A minibinder for a Paenibacillus ferredoxin-type protein

The target is a 2Fe-2S ferredoxin-type domain-containing protein from Paenibacillus, or possibly one domain of it: MVDYRVTLLPSNQIFEVSPRELVLDAAVRQGIEIPYSCRNGTCRTCLFQVQEGTVIQEDAELCMLSQQEISMGRRLICMSTLKSDAILEKVSPRKIRP

The starting design is a 92-residue minibinder: QRELRRQVRRAIRLNARYYNPYYYEEEEEDEEEYQEANRLMQELVRLSRNSPRAITRQMKRSIDLYILAQENPELQEELEQAEDDLVRLILQ

Modelled complex:
Amino acid sequence: MVDYRVTLLPSNQIFEVSPRELVLDAAVRQGIEIPYSCRNGTCRTCLFQVQEGTVIQEDAELCMLSQQEISMGRRLICMSTLKSDAILEKVSPRKIRP
Amino acid sequence: QRELRRQVRRAIRLNARYYNPYYYEEEEEDEEEYQEANRLMQELVRLSRNSPRAITRQMKRSIDLYILAQENPELQEELEQAEDDLVRLILQ
């Protein structure tokens, strides 16, 4: 199978992800430093913004991520797979107000 | 049980601050509070015999109710029920 290339911003780290492989799993096996904790979608430490590419949030109903965030291109990459090469930018935590 | 209920309420309140992307972003980051919100969620998962996914599903429902109840006081009873449901789920 053909691997997809992921570029992380702002670090500019590059690694490869197999089809059906979770993005975080690929990063860890390749020694790429990514913030994570739970590895199962129950926290938001691995939150990224998709800048380019098609990234699927697996089991989104069971991840601490809203449908609104998904529509904006946000992903928890511990529970994400790819359908293309992708550029992902780390999201800084912020308070969210109406 | 009272301590767990307090933990559940705190987890809902703190995670609600970071859950809805439609609020304005503030310039100052509160990394410690964000990490506390994550830590509380992991603590509830660790205390439960139920799967992390089950806890997350109920937490998301509780957060949605919490947010709505801030503008809709008539939803306070439903929020309290959701909090109770989460406590029961953890203790199963």

The site consists mostly of target loops, including the stretches around T42 to T45, D59 to S66 and P93 to I96, with Q68 in an adjoining helix. The binder meets it with three helices and the loop between the first two. All structures and binding effects described here are computed, not measured. Each trial alters the best design so far, called the parent, and is compared with it. Substitutions are always in the binder.

Trial 1. Q42->I is expected to give a stronger binder. In helix 2, the glutamine only grazes target C38, T42 and C43, whereas isoleucine settles against C43. A branched hydrocarbon probably suits the cysteine better than a flexible amide that has no hydrogen-bond partner on the target. The I42 design becomes the parent.

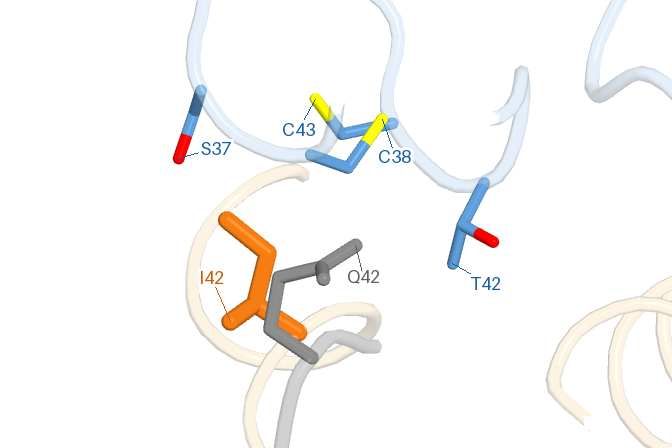
Q42->I beside target C38, T42 and C43, with the old side chain in gray, the new one in orange and target residues in blue. The close-ups each come from a single predicted structure, whose polar contacts are dashed; a bond that most other predictions lack is treated as absent in the text.

Trial 2. With P21->A/I42->A/K60->R, predicted binding is reduced. Alanine at 42 gives up the contact with target C43. In the loop, P21 lies against target Q68, E69 and M72, while A21 touches I96 instead. In helix 3, K60 hydrogen-bonds to the target backbone at A60, E61, C63 and L65, and arginine keeps all but the bond to A60. Lost nonpolar contact is a plausible cause, but the three effects cannot be separated. The parent is kept.

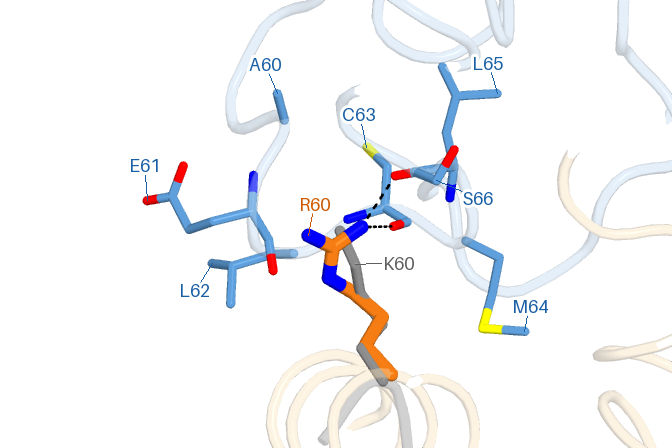
K60->R beside the target stretch from A60 to S66.

Trial 3. E29->V leaves predicted binding essentially unchanged. This loop position rests on target P93 as either glutamate or valine. Both can offer carbon atoms to the proline ring, which suggests that the charge adds little in this parent. The substitution is not retained.

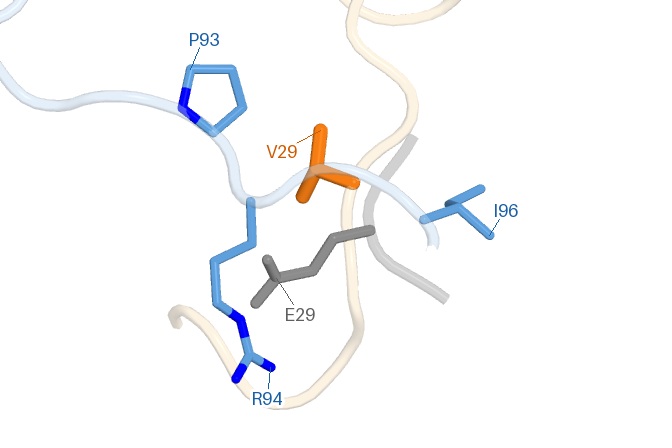
E29->V near target P93, R94 and I96.

Trial 4. I42->L/T56->W is expected to make a far weaker binder. In the parent, I42 touches target C43, and T56 in helix 3 fits against target L62, C63 and M64. The variant cannot be placed reliably on the target, so its contacts are unknown. Tryptophan may be too large for the space a threonine fills, though the different branching of leucine could also contribute. Both are discarded.

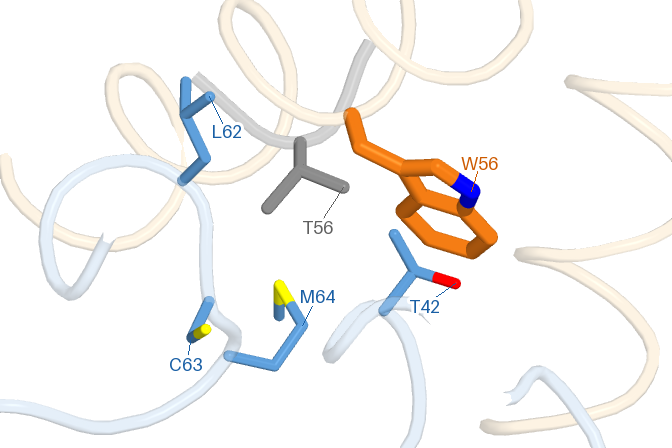
T56->W with target T42, L62, C63 and M64.

Trial 5. Y19->F/E31->K performs about as well as the parent in silico. At the end of helix 1, phenylalanine covers target M64, L65 and S66 as tyrosine does and adds R44, although the backbone hydrogen bond to S66 is no longer seen. The tyrosine hydroxyl therefore looks dispensable. Binder E31 only brushes target P93, and lysine makes no lasting contact, consistent with a peripheral position. The parent stands.

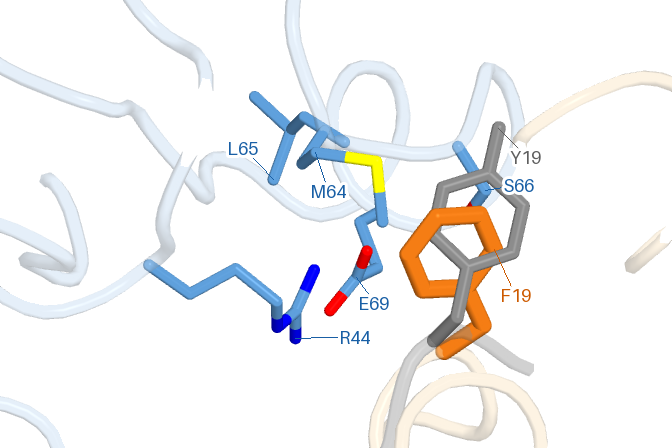
Y19->F beside target R44, M64, L65, S66 and E69.

Trial 6. E31->W/N38->Q/P52->H underperforms in silico. Tryptophan rests on target P93, and glutamine preserves the contacts of N38 with target C43 and R44, including the hydrogen bond to the R44 backbone. Where proline hardly reaches the target, H52 touches N40 and L62 and hydrogen-bonds to T42 and the L62 backbone. Meanwhile, binder R53 moves its salt bridge from target D59 to E61, and binder T56 loses target C63. The added contacts may come at the cost of how helix 3 sits. None of the three is kept.

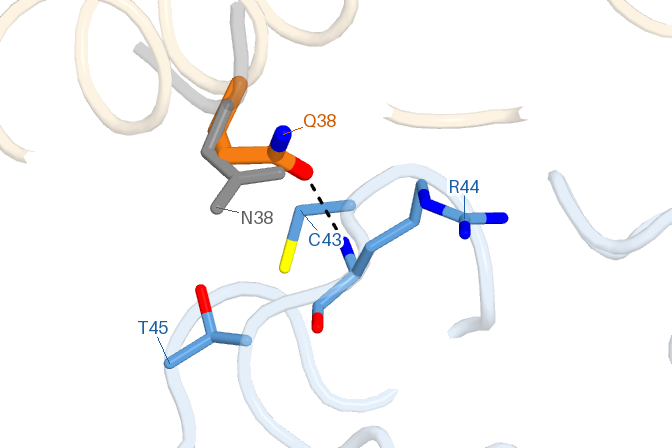
N38->Q next to target C43, R44 and T45.

Trial 7. For T56->I, predicted binding is about the same. Threonine touches target L62, C63 and M64, while isoleucine keeps L62 and trades the other two for T42. Binder R53 again switches from target D59 to E61, so that switch need not be harmful in itself. The larger side chain seems to redistribute contact without improving the fit, and T56 stays.

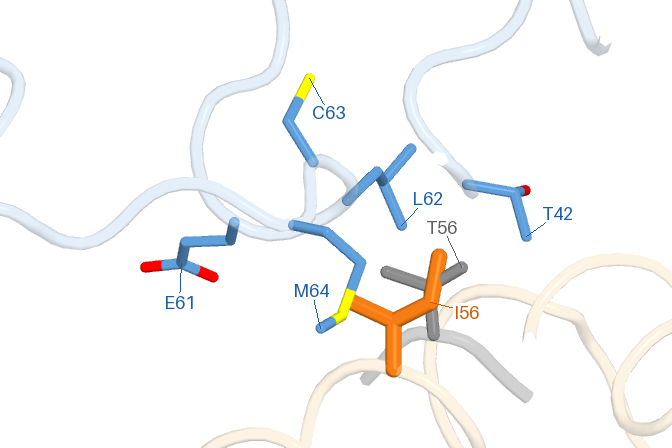
T56->I among target T42, E61, L62, C63 and M64.

Trial 8. Y34->S/R53->F is expected neither to help nor to hurt. Serine in helix 2 loses the tyrosine's hydrogen bond to the target R44 backbone and its contact with P93. Phenylalanine in helix 3 loses the salt bridge to target D59 but still lies against L62. Neither polar interaction appears essential, perhaps because exposed polar groups do nearly as well with water, though opposing effects could be cancelling. The parent carries on.

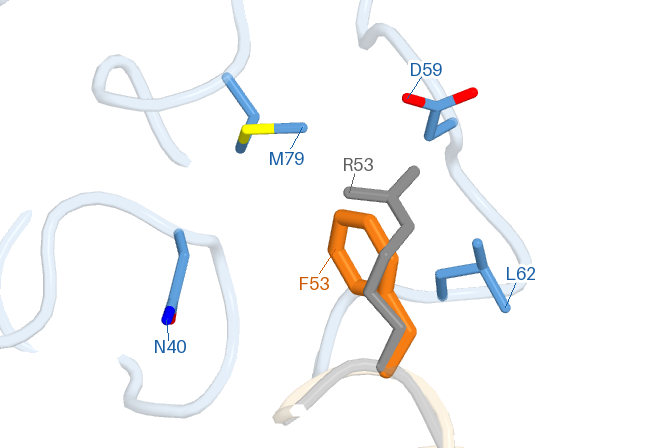
R53->F near target N40, D59, L62 and M79.

Trial 9. Predicted binding is much weaker with Y34->L/M41->F/K60->S, and no dependable bound structure emerges. Position 34 has already accepted serine in one combination, which makes the other two substitutions likelier suspects. Binder M41 lies against target M64, where a rigid ring might not fit. Serine is probably too short to reach the target backbone carbonyls that the positively charged tip of K60 ties together. Neither explanation is tested alone, and the variant is dropped.

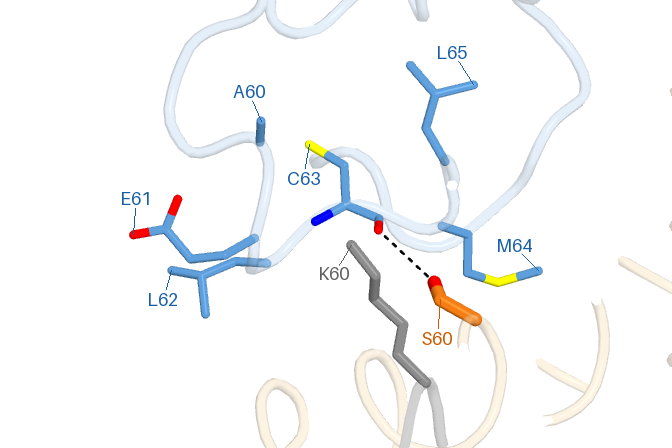
K60->S facing the target loop from A60 to L65.

Trial 10. Predicted binding is improved by Y19->M/T56->V. Methionine keeps the tyrosine's contacts with target M64, L65 and S66 and also reaches R44. Valine, close to threonine in shape but with a methyl in place of the hydroxyl, keeps target L62, C63 and M64 and adds T42. Unlike isoleucine in trial 7, it extends the contact without surrendering any. Both changes plausibly improve the nonpolar fit around target M64, but neither can take the credit alone. Both enter the parent.

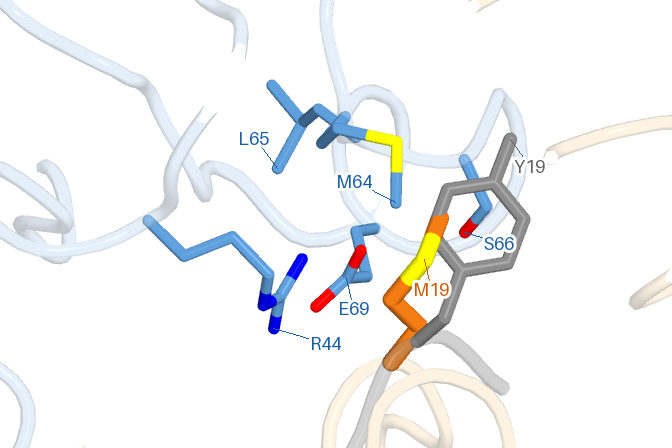
Y19->M beside target R44, M64, L65, S66 and E69.

Trial 11. Y18->L/N20->F/E26->D outperforms the parent in silico. Position 18 hydrogen-bonds to target R44 through its backbone, so leucine preserves that bond. N20 only skims target I96, whereas phenylalanine lies against S66. Position 26 goes from no lasting contact to a faint one with I96. Elsewhere, binder M19 reaches target E69, Y22 gains a backbone hydrogen bond to target Q68, and E28 meets target K95. Binder Y34 lets go of target R44, and K60 loses its bond to target E61. A better-seated binder loop may explain the gain, and all three substitutions are carried forward.

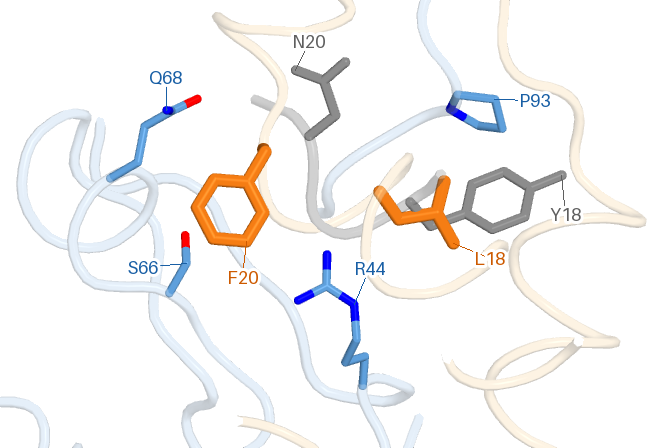
Y18->L and N20->F with target R44, S66, Q68 and P93.

Trial 12. E27->V is expected to hurt. The backbone of E27 hydrogen-bonds to target R94, while valine makes no persistent contact. Valine has the same backbone groups, so the effect is probably indirect: branching may reshape the loop, or the lost negative charge may matter near the target's basic tail. Binder Y34 regains target R44, but that does not compensate. E27 remains.

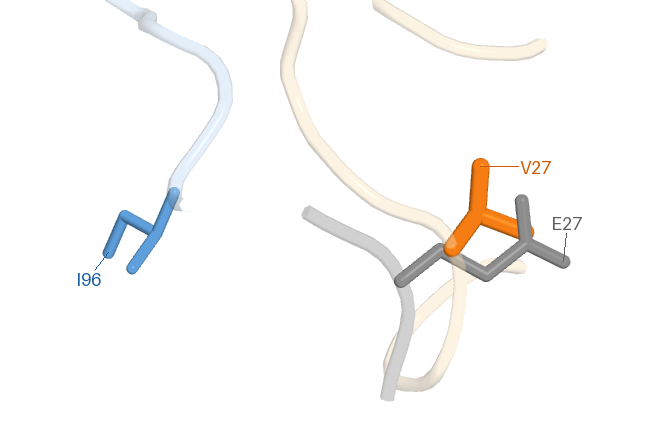
E27->V near target I96.

Trial 13. Q70->E has no appreciable effect on predicted binding. Neither side chain at this helix 3 position stays in contact with the target, so the added charge has no direct partner. Binder F20 picks up target Q68 without evident benefit, and the parent is retained.

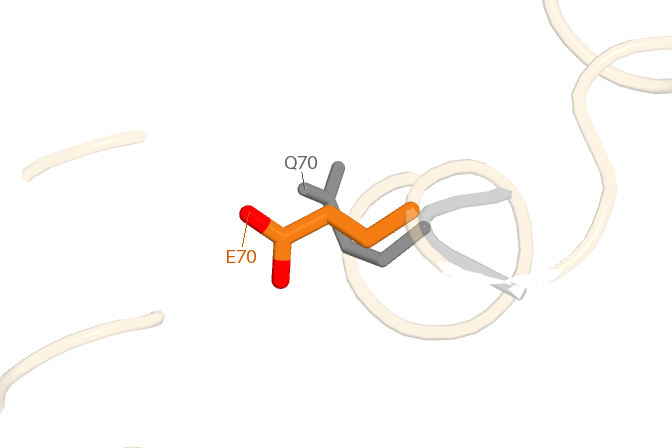
Q70->E, with no target residue close enough to be drawn.

Trial 14. Y34->D is expected to give a weaker binder. Aspartate exchanges the ring's contact with target P93 for a salt bridge to R94. Binder E27 also pairs with R94, and L18 reaches target P93 and R94, but binder E28 loses K95 and E29 loses P93. One reading is that another acid competes for R94 and disturbs the loop's existing hold on the tail. Y34 is kept.

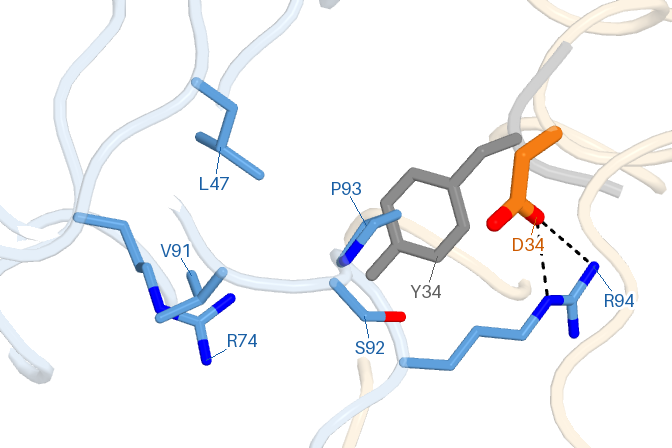
Y34->D near target L47, R74 and V91 to R94.

Trial 15. F20->W/E25->Y underperforms by a wide margin in silico. Tryptophan loses the phenylalanine's contact with target S66, and tyrosine loses the glutamate's faint contact with target R94 and I96. Binder M19 also loses its backbone hydrogen bond to S66, and Y22 comes away from target Q68. New hydrogen bonds from binder Y34 to target R44 and K90 do not make up for this. The added bulk appears to unseat the loop, though either substitution could be responsible. Neither is adopted.

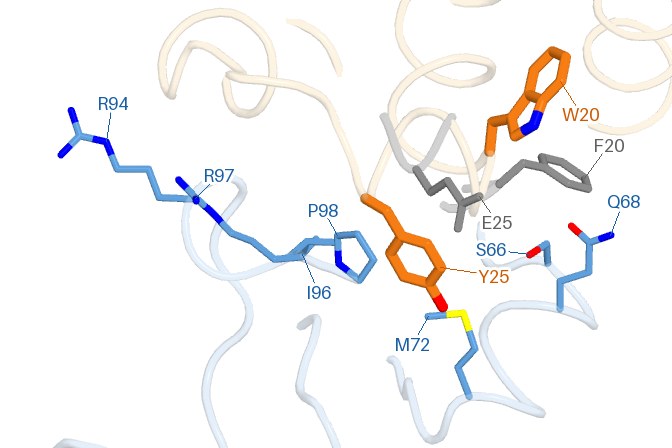
F20->W and E25->Y with target S66, Q68, M72, R94 and I96 to P98.

Trial 16. With E29->V/Y34->D, predicted binding is roughly unchanged. In this parent, E29 lies against target P93 and R94, forms a salt bridge with R94 and hydrogen-bonds to R94 and K95. Valine retains only a light touch on P93. D34 now rests on P93, as the tyrosine does, without the salt bridge of trial 14. Removing one acid may offset adding another, but the contacts do not explain why losing so many of E29's interactions costs so little. The parent stays.

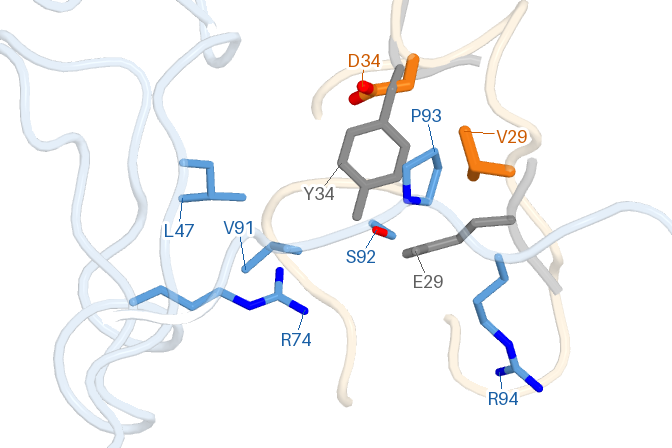
E29->V and Y34->D near target L47, R74 and V91 to R94.

Trial 17. Y23->P reduces predicted binding. Tyrosine only grazes target Q68 and proline makes no lasting contact, so little is lost directly. However, binder P21 loses target M72, Y22 loses its hydrogen bond to target Q68, and E28 loses target K95. Proline restricts the backbone and lacks an amide hydrogen, so it probably bends the loop away from its bound shape. Y23 is retained.

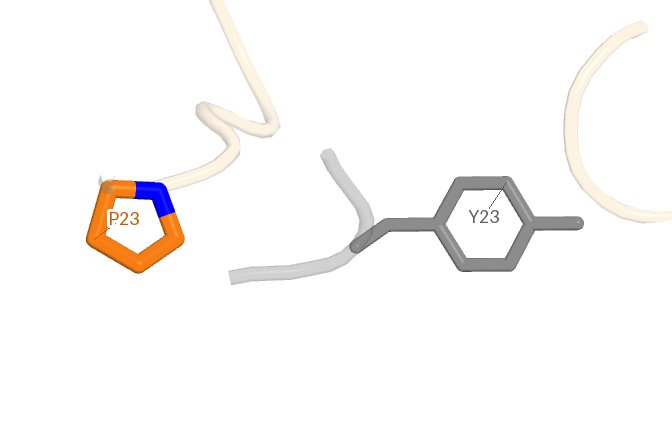
Y23->P, with the old binder laid onto the new pose and no target residue close enough to be drawn.

Trial 18. Y23->F/D30->Q/M59->L is expected to hurt badly, and the model finds no convincing placement for the binder. In the parent, Y23 is at the fringe of target Q68, D30 is at the fringe of target P93 and K95, and M59 in helix 3 rests against target M64. Branched leucine may fit there less well than flexible methionine, or the loop may need D30 for its shape or charge. The cause is unresolved, and the variant is set aside.

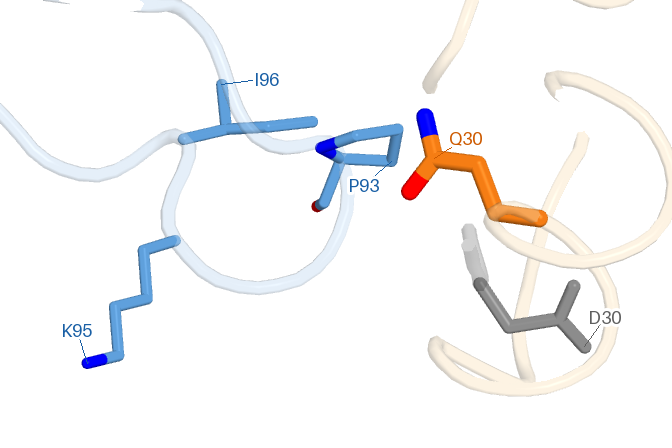
D30->Q near target P93, K95 and I96.

The best design is the one from trial 11, carrying Y18->L/Y19->M/N20->F/E26->D/Q42->I/T56->V. It is expected to be a far stronger binder than the starting design, and its interface is modelled with confidence.

Its sequence is: QRELRRQVRRAIRLNARLMFPYYYEDEEEDEEEYQEANRLMIELVRLSRNSPRAIVRQMKRSIDLYILAQENPELQEELEQAEDDLVRLILQ

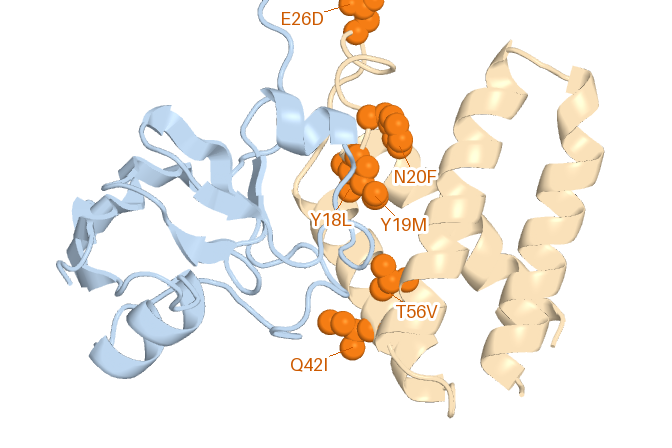
The final complex, with the target in pale blue, the binder in pale orange and the side chains that differ from the start as orange spheres.

The predictions favor modestly sized nonpolar side chains against target T42, C43 and L62 to M64. Binder I42 has the clearest support, having been tested alone. M19 and V56 are favored as a pair, with M41 and M59 completing the surface around target M64. For polar contacts, the best design relies on N38, which reaches target R44 and T45, and on K60, whose long, positively charged side chain reaches the backbone of the target's A60 to L65 loop. The salt bridge from binder R53 and the hydrogen bond from Y34 seem more negotiable.

The predictions also favor a binder loop that holds its shape, with F20, P21 and Y22 along target S66 to M72, and acidic residues, E27 in particular, beside the target's basic tail. They argue against proline at 23, valine at 27, and aspartate at 34 while E29 is present. Bulkier rings at 20, 25, 41 or 56, serine at 60 and leucine at 59 also deserve caution, although each appears only within a combination that is predicted to bind much more weakly.